The target was the bacteriocin immunity protein of Lacticaseibacillus camelliae.

Target sequence: MMSKDKAPNLLQQVDQLLADDATPAKEVAILQSAKADLTKHVYEPRVAADLQRQLSPLAARGQLSSAGVHFLSWLAASYHGWGQRGMGMTEL

Starting binder sequence: SMRRVFLYAYGHAVENGNEENAEIYLDALSRMLSRRELRRLRRAAASKSGHRELRRVVRELAA

Modelled complex:
Amino acid sequence: MMSKDKAPNLLQQVDQLLADDATPAKEVAILQSAKADLTKHVYEPRVAADLQRQLSPLAARGQLSSAGVHFLSWLAASYHGWGQRGMGMTEL
Amino acid sequence: SMRRVFLYAYGHAVENGNEENAEIYLDALSRMLSRRELRRLRRAAASKSGHRELRRVVRELAA
Repeated sequence: MMSKDKAPNLLQQVDQLLADDATPAKEVAILQSAKADLTKHVYEPRVAADLQRQLSPLAARGQLSSAGVHFLSWLAASYHGWGQRGMGMTEL
Repeated sequence: SMRRVFLYAYGHAVENGNEENAEIYLDALSRMLSRRELRRLRRAAASKSGHRELRRVVRELAA
């Protein structure tokens, strides 16, 4: 019943982080690439998987801002099972 | 895997005294670890071992 169509609002999340002046430059660059993809209508779960792939090294090294951490946690919960490992075999 | 990512990230947050990030990562891990694994991780984070126990437990759970 609860629609997942309302939960994953990826562009809105990306825009909120880009509007935040505290967002570090490395995170801005990753987010700007994601926004460009979303504006070109790239499939949102793929954009989310790319975001997870790019933000994960920052998180694992302790270099992700608190806002970035919240976002990465939200991505993992919202896009569970999608391309987190980059395995294409499961898409058949 | 996000499990591995969040385990290492949690370890760094605890070691650096970043309580805000540690809580965010722990909350995410509570959905990825068993109750026993989570209890083990929390006990290690509270240890007086200069974080040696925490690093060991993070490595073992991430394996």

All structures and effects on binding described here were computed rather than measured.

## Variant 1

Introducing Asn21→Leu + Ile24→Ala + Ser49→Asp into the starting binder, the initial reference, produced a large decline in predicted binding. In binder helix 2, Asn21 had hydrogen-bonded to target Ser66 and packed against Ser66 and Val69, whereas leucine only grazed that region. Binder Ala24 kept Ile24's contact with target Val69 but lost His70. Loop position 49 made no stable contact with either side chain.

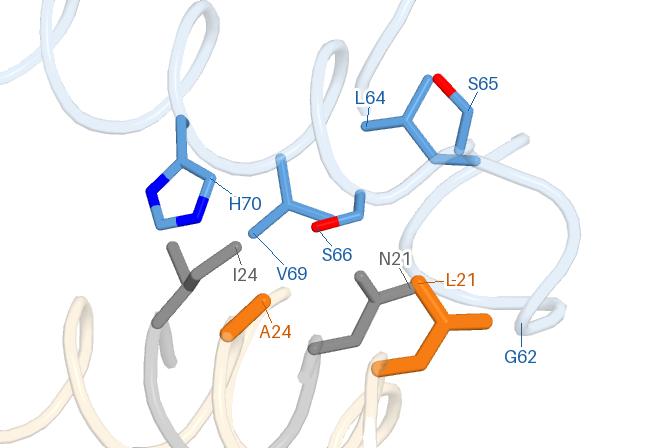
Asn21→Leu + Ile24→Ala near target Ser66, Val69 and His70, with old side chains in gray, new ones in orange and target residues in blue. In every panel, a dashed line is a polar contact in that particular model; the text counts only contacts that most of the models share.

## Variant 2

For Tyr25→Phe, predicted affinity went down. Both rings packed against target Val69 from binder helix 2, so the contacts did not explain the decline, although it suggested a role for the tyrosine hydroxyl.

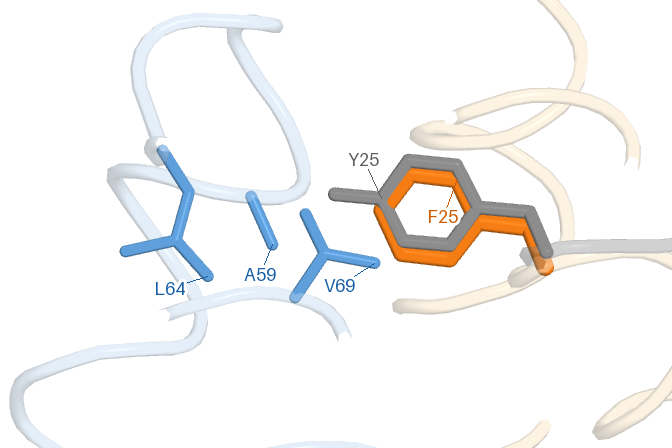
Tyr25→Phe with target Ala59, Leu64 and Val69.

## Variant 3

With Asn21→Leu alone, the binder's modelled hold on the target loosened sharply, and no reliable pose emerged. Leucine cannot reproduce the amide's hydrogen bond to target Ser66, which may have mattered in the starting design. This substitution could by itself have accounted for the decline in variant 1.

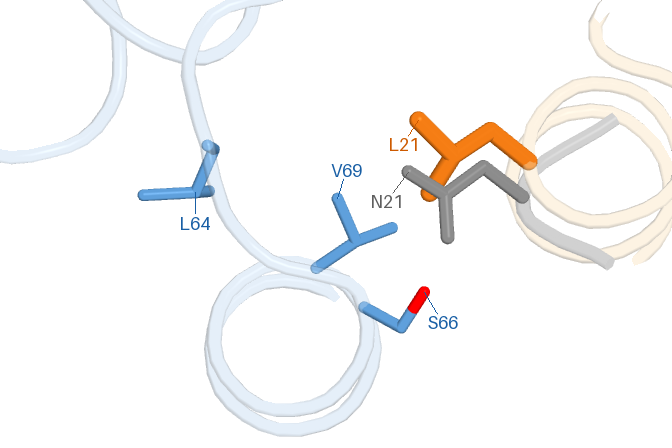
Asn21→Leu with target Leu64, Ser66 and Val69.

## Variant 4

The Ser1→His + Phe6→Pro + Asn21→Asp variant's predicted affinity decreased greatly, and its placement was uncertain. Binder Ser1 had made no lasting contact, but Phe6, in helix 1, had rested on target Leu72 and Ala76. Proline removed that aromatic surface and may have distorted the helix, while aspartate put a charge where the neutral amide had met target Ser66. These effects could not be separated.

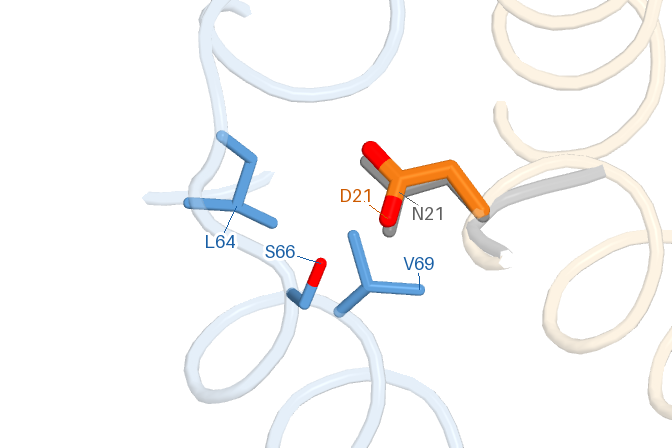
Asn21→Asp near target Leu64, Ser66 and Val69, with the variant overlaid on the reference pose.

## Variant 5

Computed affinity following Ile24→Ala was lower. Alanine touched target Ser66 and Val69 but no longer reached His70. New hydrogen bonds, from binder Asn21 to the target Leu64 backbone and from binder Arg31 to target Ser73, apparently did not make up for the smaller side chain.

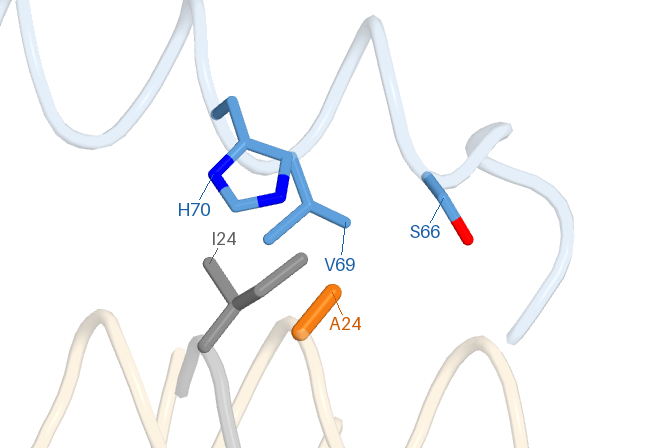
Ile24→Ala with target Ser66, Val69 and His70.

## Variant 6

His12→Arg + Ala13→Ser + Asn21→Leu greatly weakened predicted binding and left no dependable pose. In binder helix 1, His12 had hydrogen-bonded to the target Ala60 backbone and lain against Arg61 and Gly62, while Ala13 had no regular partner. Arginine might have been repelled by target Arg61, but Leu21 alone had already caused a large decline.

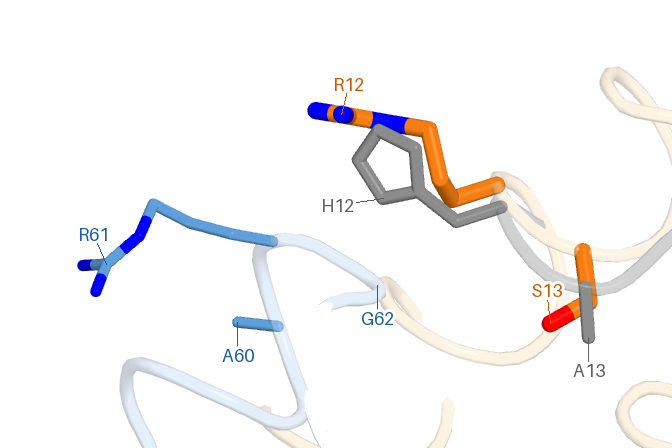
His12→Arg + Ala13→Ser with target Ala60, Arg61 and Gly62.

## Variant 7

Introducing Ser1→Asn + Ile24→Phe + Tyr25→Phe brought a steep decline in predicted binding, with the binder's position unresolved. Binder Ser1 had lain outside the interface, whereas Ile24 and Tyr25 had both touched target Val69. A rigid ring at position 24 may have fitted poorly there, adding to the cost already seen for Phe25.

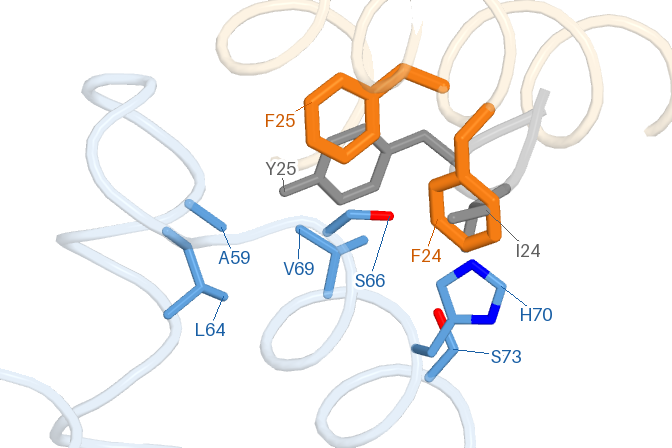
Ile24→Phe + Tyr25→Phe with target Ser66, Val69 and His70.

## Variant 8

For Ala9→Arg, predicted affinity fell sharply, and no credible complex was obtained. The alanine methyl, on binder helix 1, had sat against target Ala59. The helix probably approached too closely there to accommodate a long, charged side chain.

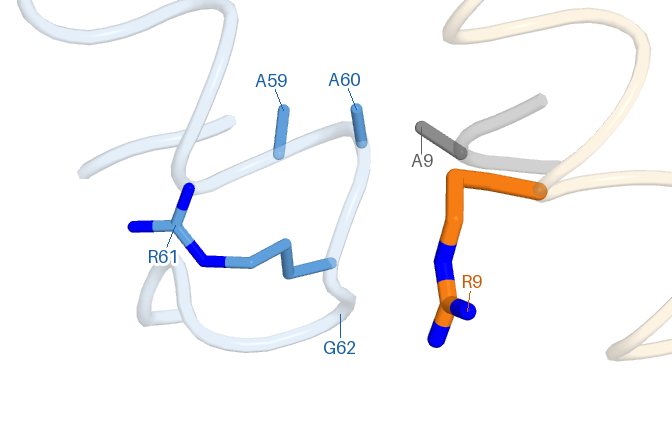
Ala9→Arg with target Ala59, Ala60, Arg61 and Gly62.

## Variant 9

With Ser1→Asp + Phe6→Lys + Tyr25→Met, the modelled hold loosened greatly, and the binder could not be placed with confidence. Besides changing the noncontacting N-terminus, the variant removed the rings that had covered target Leu72, Ala76 and Val69. Lysine seemed a poor match for this nonpolar surface, although no substitution was isolated.

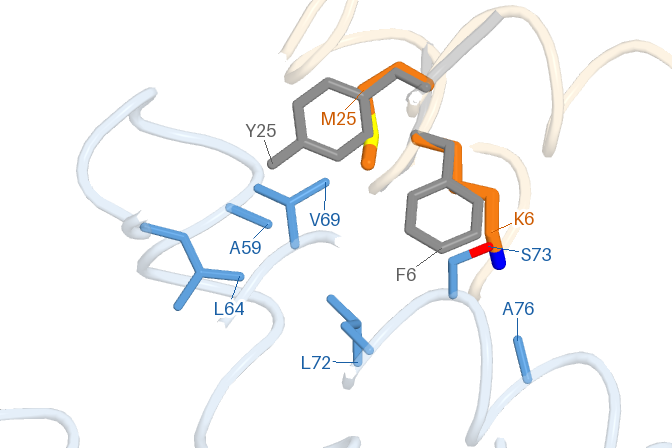
Phe6→Lys + Tyr25→Met near target Val69, Leu72 and Ala76, with the variant overlaid on the reference pose.

## Variant 10

The Ala9→Gly + Asn16→Arg + Asp27→Glu variant's predicted affinity increased, and it became the reference. Binder Gly9 lightly touched target Ala59 and Ala60. Where binder Asn16 had made no stable contact, arginine reached from helix 1 to target Gly62, packing against it and hydrogen-bonding to its backbone. Binder position 27 stayed out of contact.

Binder Phe6 also gained target Ser73, and binder Glu20 and Ile24 met target Ser66, while binder Asn21 lost its hydrogen bond to that serine. The smaller residue at position 9 and the longer reach at 16 could each have contributed.

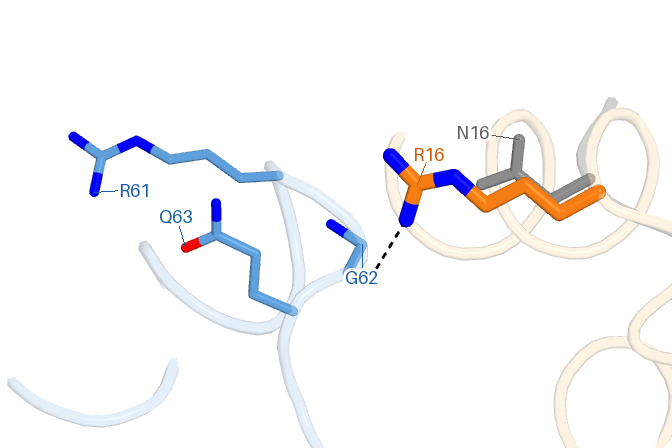
Asn16→Arg with target Arg61, Gly62 and Gln63.

## Variant 11

Computed affinity following His51→Gly was essentially unchanged, consistent with a binder loop position where neither residue engaged the target. The substitution was not retained.

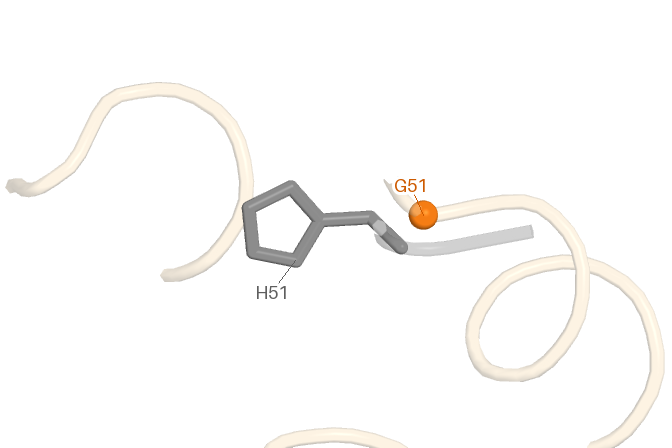
His51→Gly, with no target residue close enough to be drawn.

## Variant 12

His12→Arg + Asn21→Leu + Glu60→Arg markedly weakened predicted binding, and the binder adopted a different pose. Arginine kept none of binder His12's contacts with target Ala60, Arg61 and Gly62, and binder position 21 moved from target Ser66 to Pro57. Position 60, in binder helix 4, made no steady contact before or after. As in variant 6, the effect of Arg12 could not be distinguished from that of Leu21.

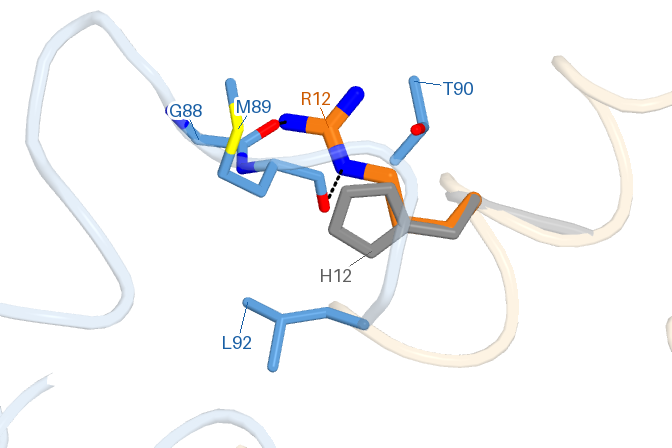
His12→Arg near target Gly88, Met89, Thr90 and Leu92, with the reference binder overlaid on the new pose.

## Variant 13

Introducing Ala28→Glu caused a large decline in predicted binding. Alanine, in binder helix 2, had only brushed target Ser73. Glutamate packed against that serine and hydrogen-bonded to it, but binder Arg31 lost its own bond there. The new bond thus appeared to be an exchange, possibly with the added cost of crowding a carboxylate into the interface.

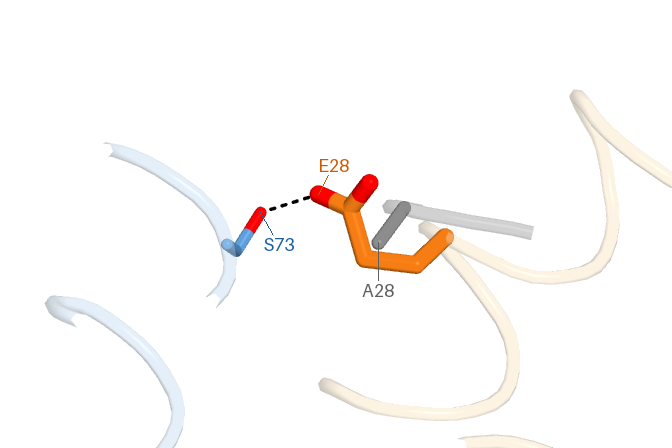
Ala28→Glu with target Ser73.

## Variant 14

For Ser1→Thr + Met2→Phe + Val5→Leu, predicted affinity dropped steeply, and no trustworthy pose remained. In the reference, the binder Ser1 backbone had hydrogen-bonded to target Gln84, binder Met2 had contacted target Leu72 and Ala76, and binder Val5 had met target Ser56. Enlarging both hydrophobic residues may have pushed helix 1 away from the target.

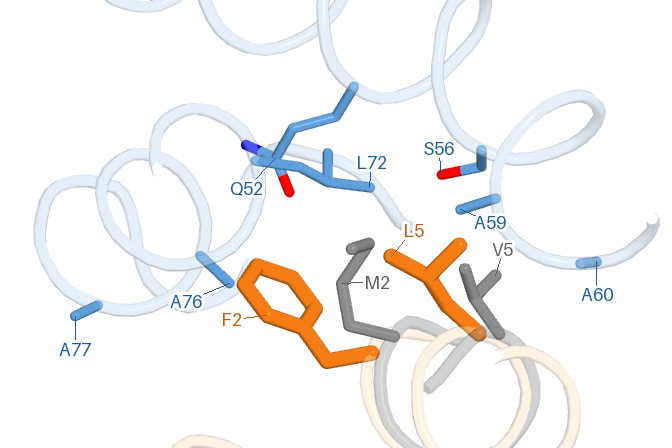
Met2→Phe + Val5→Leu near target Ser56, Leu72 and Ala76, with the variant overlaid on the reference pose.

## Variant 15

With Arg16→Lys + Ile24→Arg + Met32→Leu, the modelled hold tightened, and this variant became the reference. Binder Lys16 preserved the hydrogen bond to the target Gly62 backbone, though not the packing. Binder Arg24 lay against target Ser66 and Val69, presumably through its aliphatic stem, and gave up His70. Binder Leu32 lost methionine's marginal contact with target Ala76.

Helix 1 appeared to settle closer: binder Val5 gained target Ala59 and Ala60, and binder Gly9 formed a backbone-to-backbone hydrogen bond with Ala60. Binder His12 meanwhile lost its bond to target Ala60 and its contact with Gly62. No single substitution could be credited.

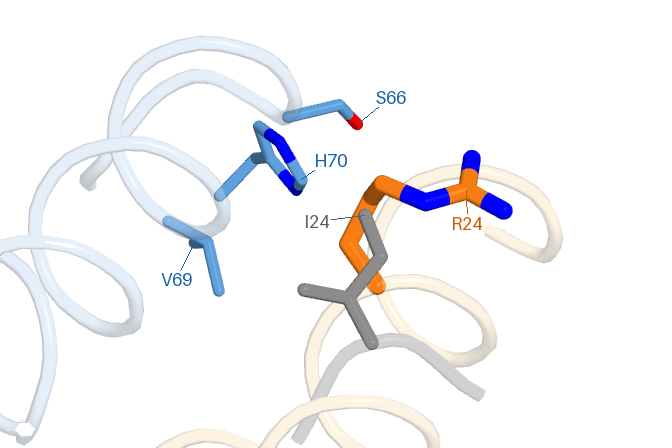
Ile24→Arg with target Ser66, Val69 and His70.

## Variant 16

The Asn21→Leu variant's predicted affinity increased, and the substitution was carried forward. In the reference, binder Asn21 had hydrogen-bonded to target Ser66 and the Leu64 backbone, whereas leucine simply packed against Ser66. The contacts did not explain the gain. Since the same substitution had been very costly in variant 3, its effect evidently depended on the surrounding sequence. Possibly the reseated helix 1 had made the asparagine's bonds dispensable.

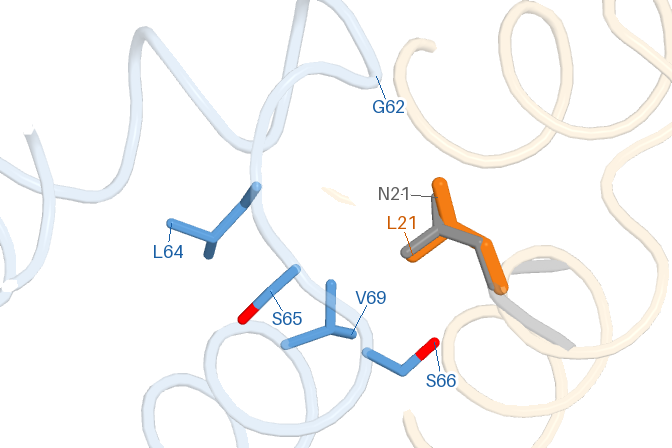
Asn21→Leu with target Leu64, Ser65, Ser66 and Val69.

## Variant 17

Computed affinity following Tyr8→Arg + Glu20→Ala + Leu21→Lys was lower. Binder Arg8 maintained tyrosine's contact with target Ala60, but Ala20 no longer reached target Ser66. Binder Lys21 also left Ser66, packing against target Ser65 and hydrogen-bonding to the Gly62 and Leu64 backbones. These bonds may not have offset the lost packing and the cost of desolvating a charge.

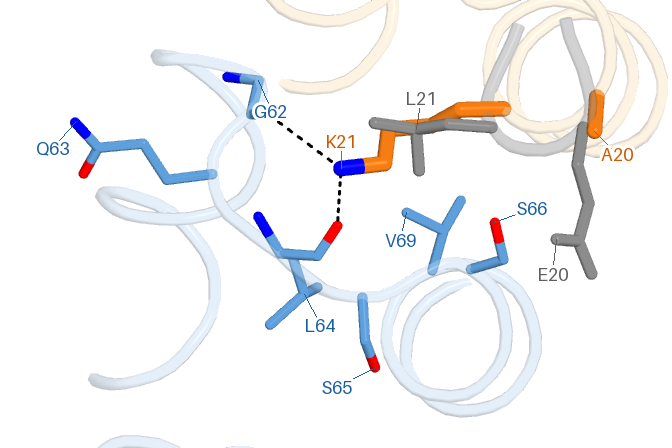
Glu20→Ala + Leu21→Lys with target Gly62, Leu64, Ser65 and Ser66.

## Variant 18

Val5→Thr + Phe6→Trp + Arg31→Gln severely weakened predicted binding and left the pose undetermined. Binder Val5 had packed against target Ser56, Ala59 and Ala60, binder Phe6 against target Leu72 and Ser73, and binder Arg31 had only skimmed Ser73. A hydroxyl facing the alanines or an oversized ring at position 6 could have disturbed the fit.

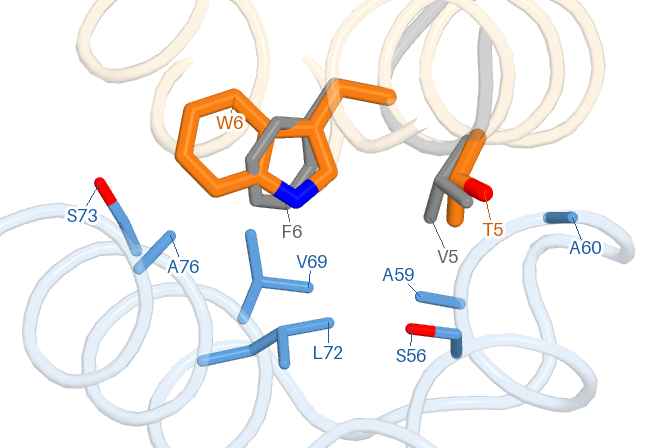
Val5→Thr + Phe6→Trp near target Ser56, Ala59, Ala60, Leu72 and Ser73, with the variant overlaid on the reference pose.

## Final design and target preferences

Variant 16 was the best design overall, with a confidently modelled interface and far better predicted binding than the starting binder. It carried Ala9→Gly + Asn16→Lys + Asn21→Leu + Ile24→Arg + Asp27→Glu + Met32→Leu.

Final binder sequence: SMRRVFLYGYGHAVEKGNEELAERYLEALSRLLSRRELRRLRRAAASKSGHRELRRVVRELAA

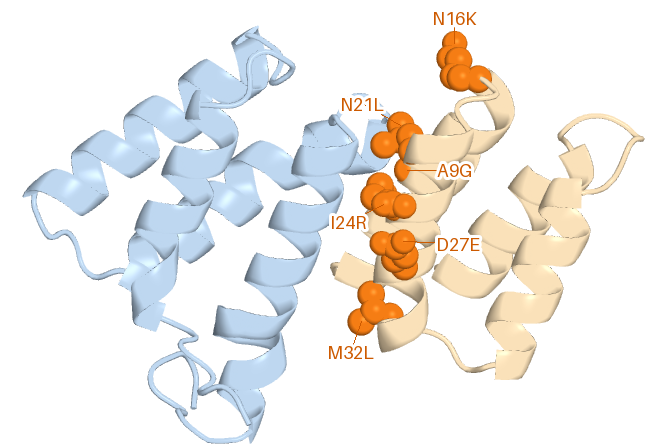
The final complex, with the target in pale blue, the binder in pale orange and side chains that differ from the start as orange spheres.

On binder helix 1, the predictions favored a close, mostly nonpolar fit: Met2 and Phe6 on target Leu72, Val5 across target Ser56, Ala59 and Ala60, Tyr8 on target Ala60, and His12 against target Arg61. Position 9 suited a very small residue, with glycine bonding to target Ala60 through the backbone. Lysine or arginine at binder position 16 could reach the target Gly62 backbone, although that contact was not among those of the final interface.

On binder helix 2, the predictions favored side chains long enough to cover target Ser66 and Val69, supplied by Glu20, Leu21 and Arg24. Leucine was preferred to asparagine at position 21 only after the other substitutions were in place. Binder Tyr25 packed against target Ala59 and Val69 and finally hydrogen-bonded to the Ala59 backbone, a possible reason to keep its hydroxyl.

The single substitutions argued against arginine at binder position 9, alanine at 24, phenylalanine at 25 and glutamate at 28. Replacing Met2, Val5 or Phe6, or putting arginine at 12, was also disfavored, though only in combinations. Overall, the predictions favored a snug fit to this target's small side chains and exposed backbone, and additional hydrogen bonds alone did not ensure a gain.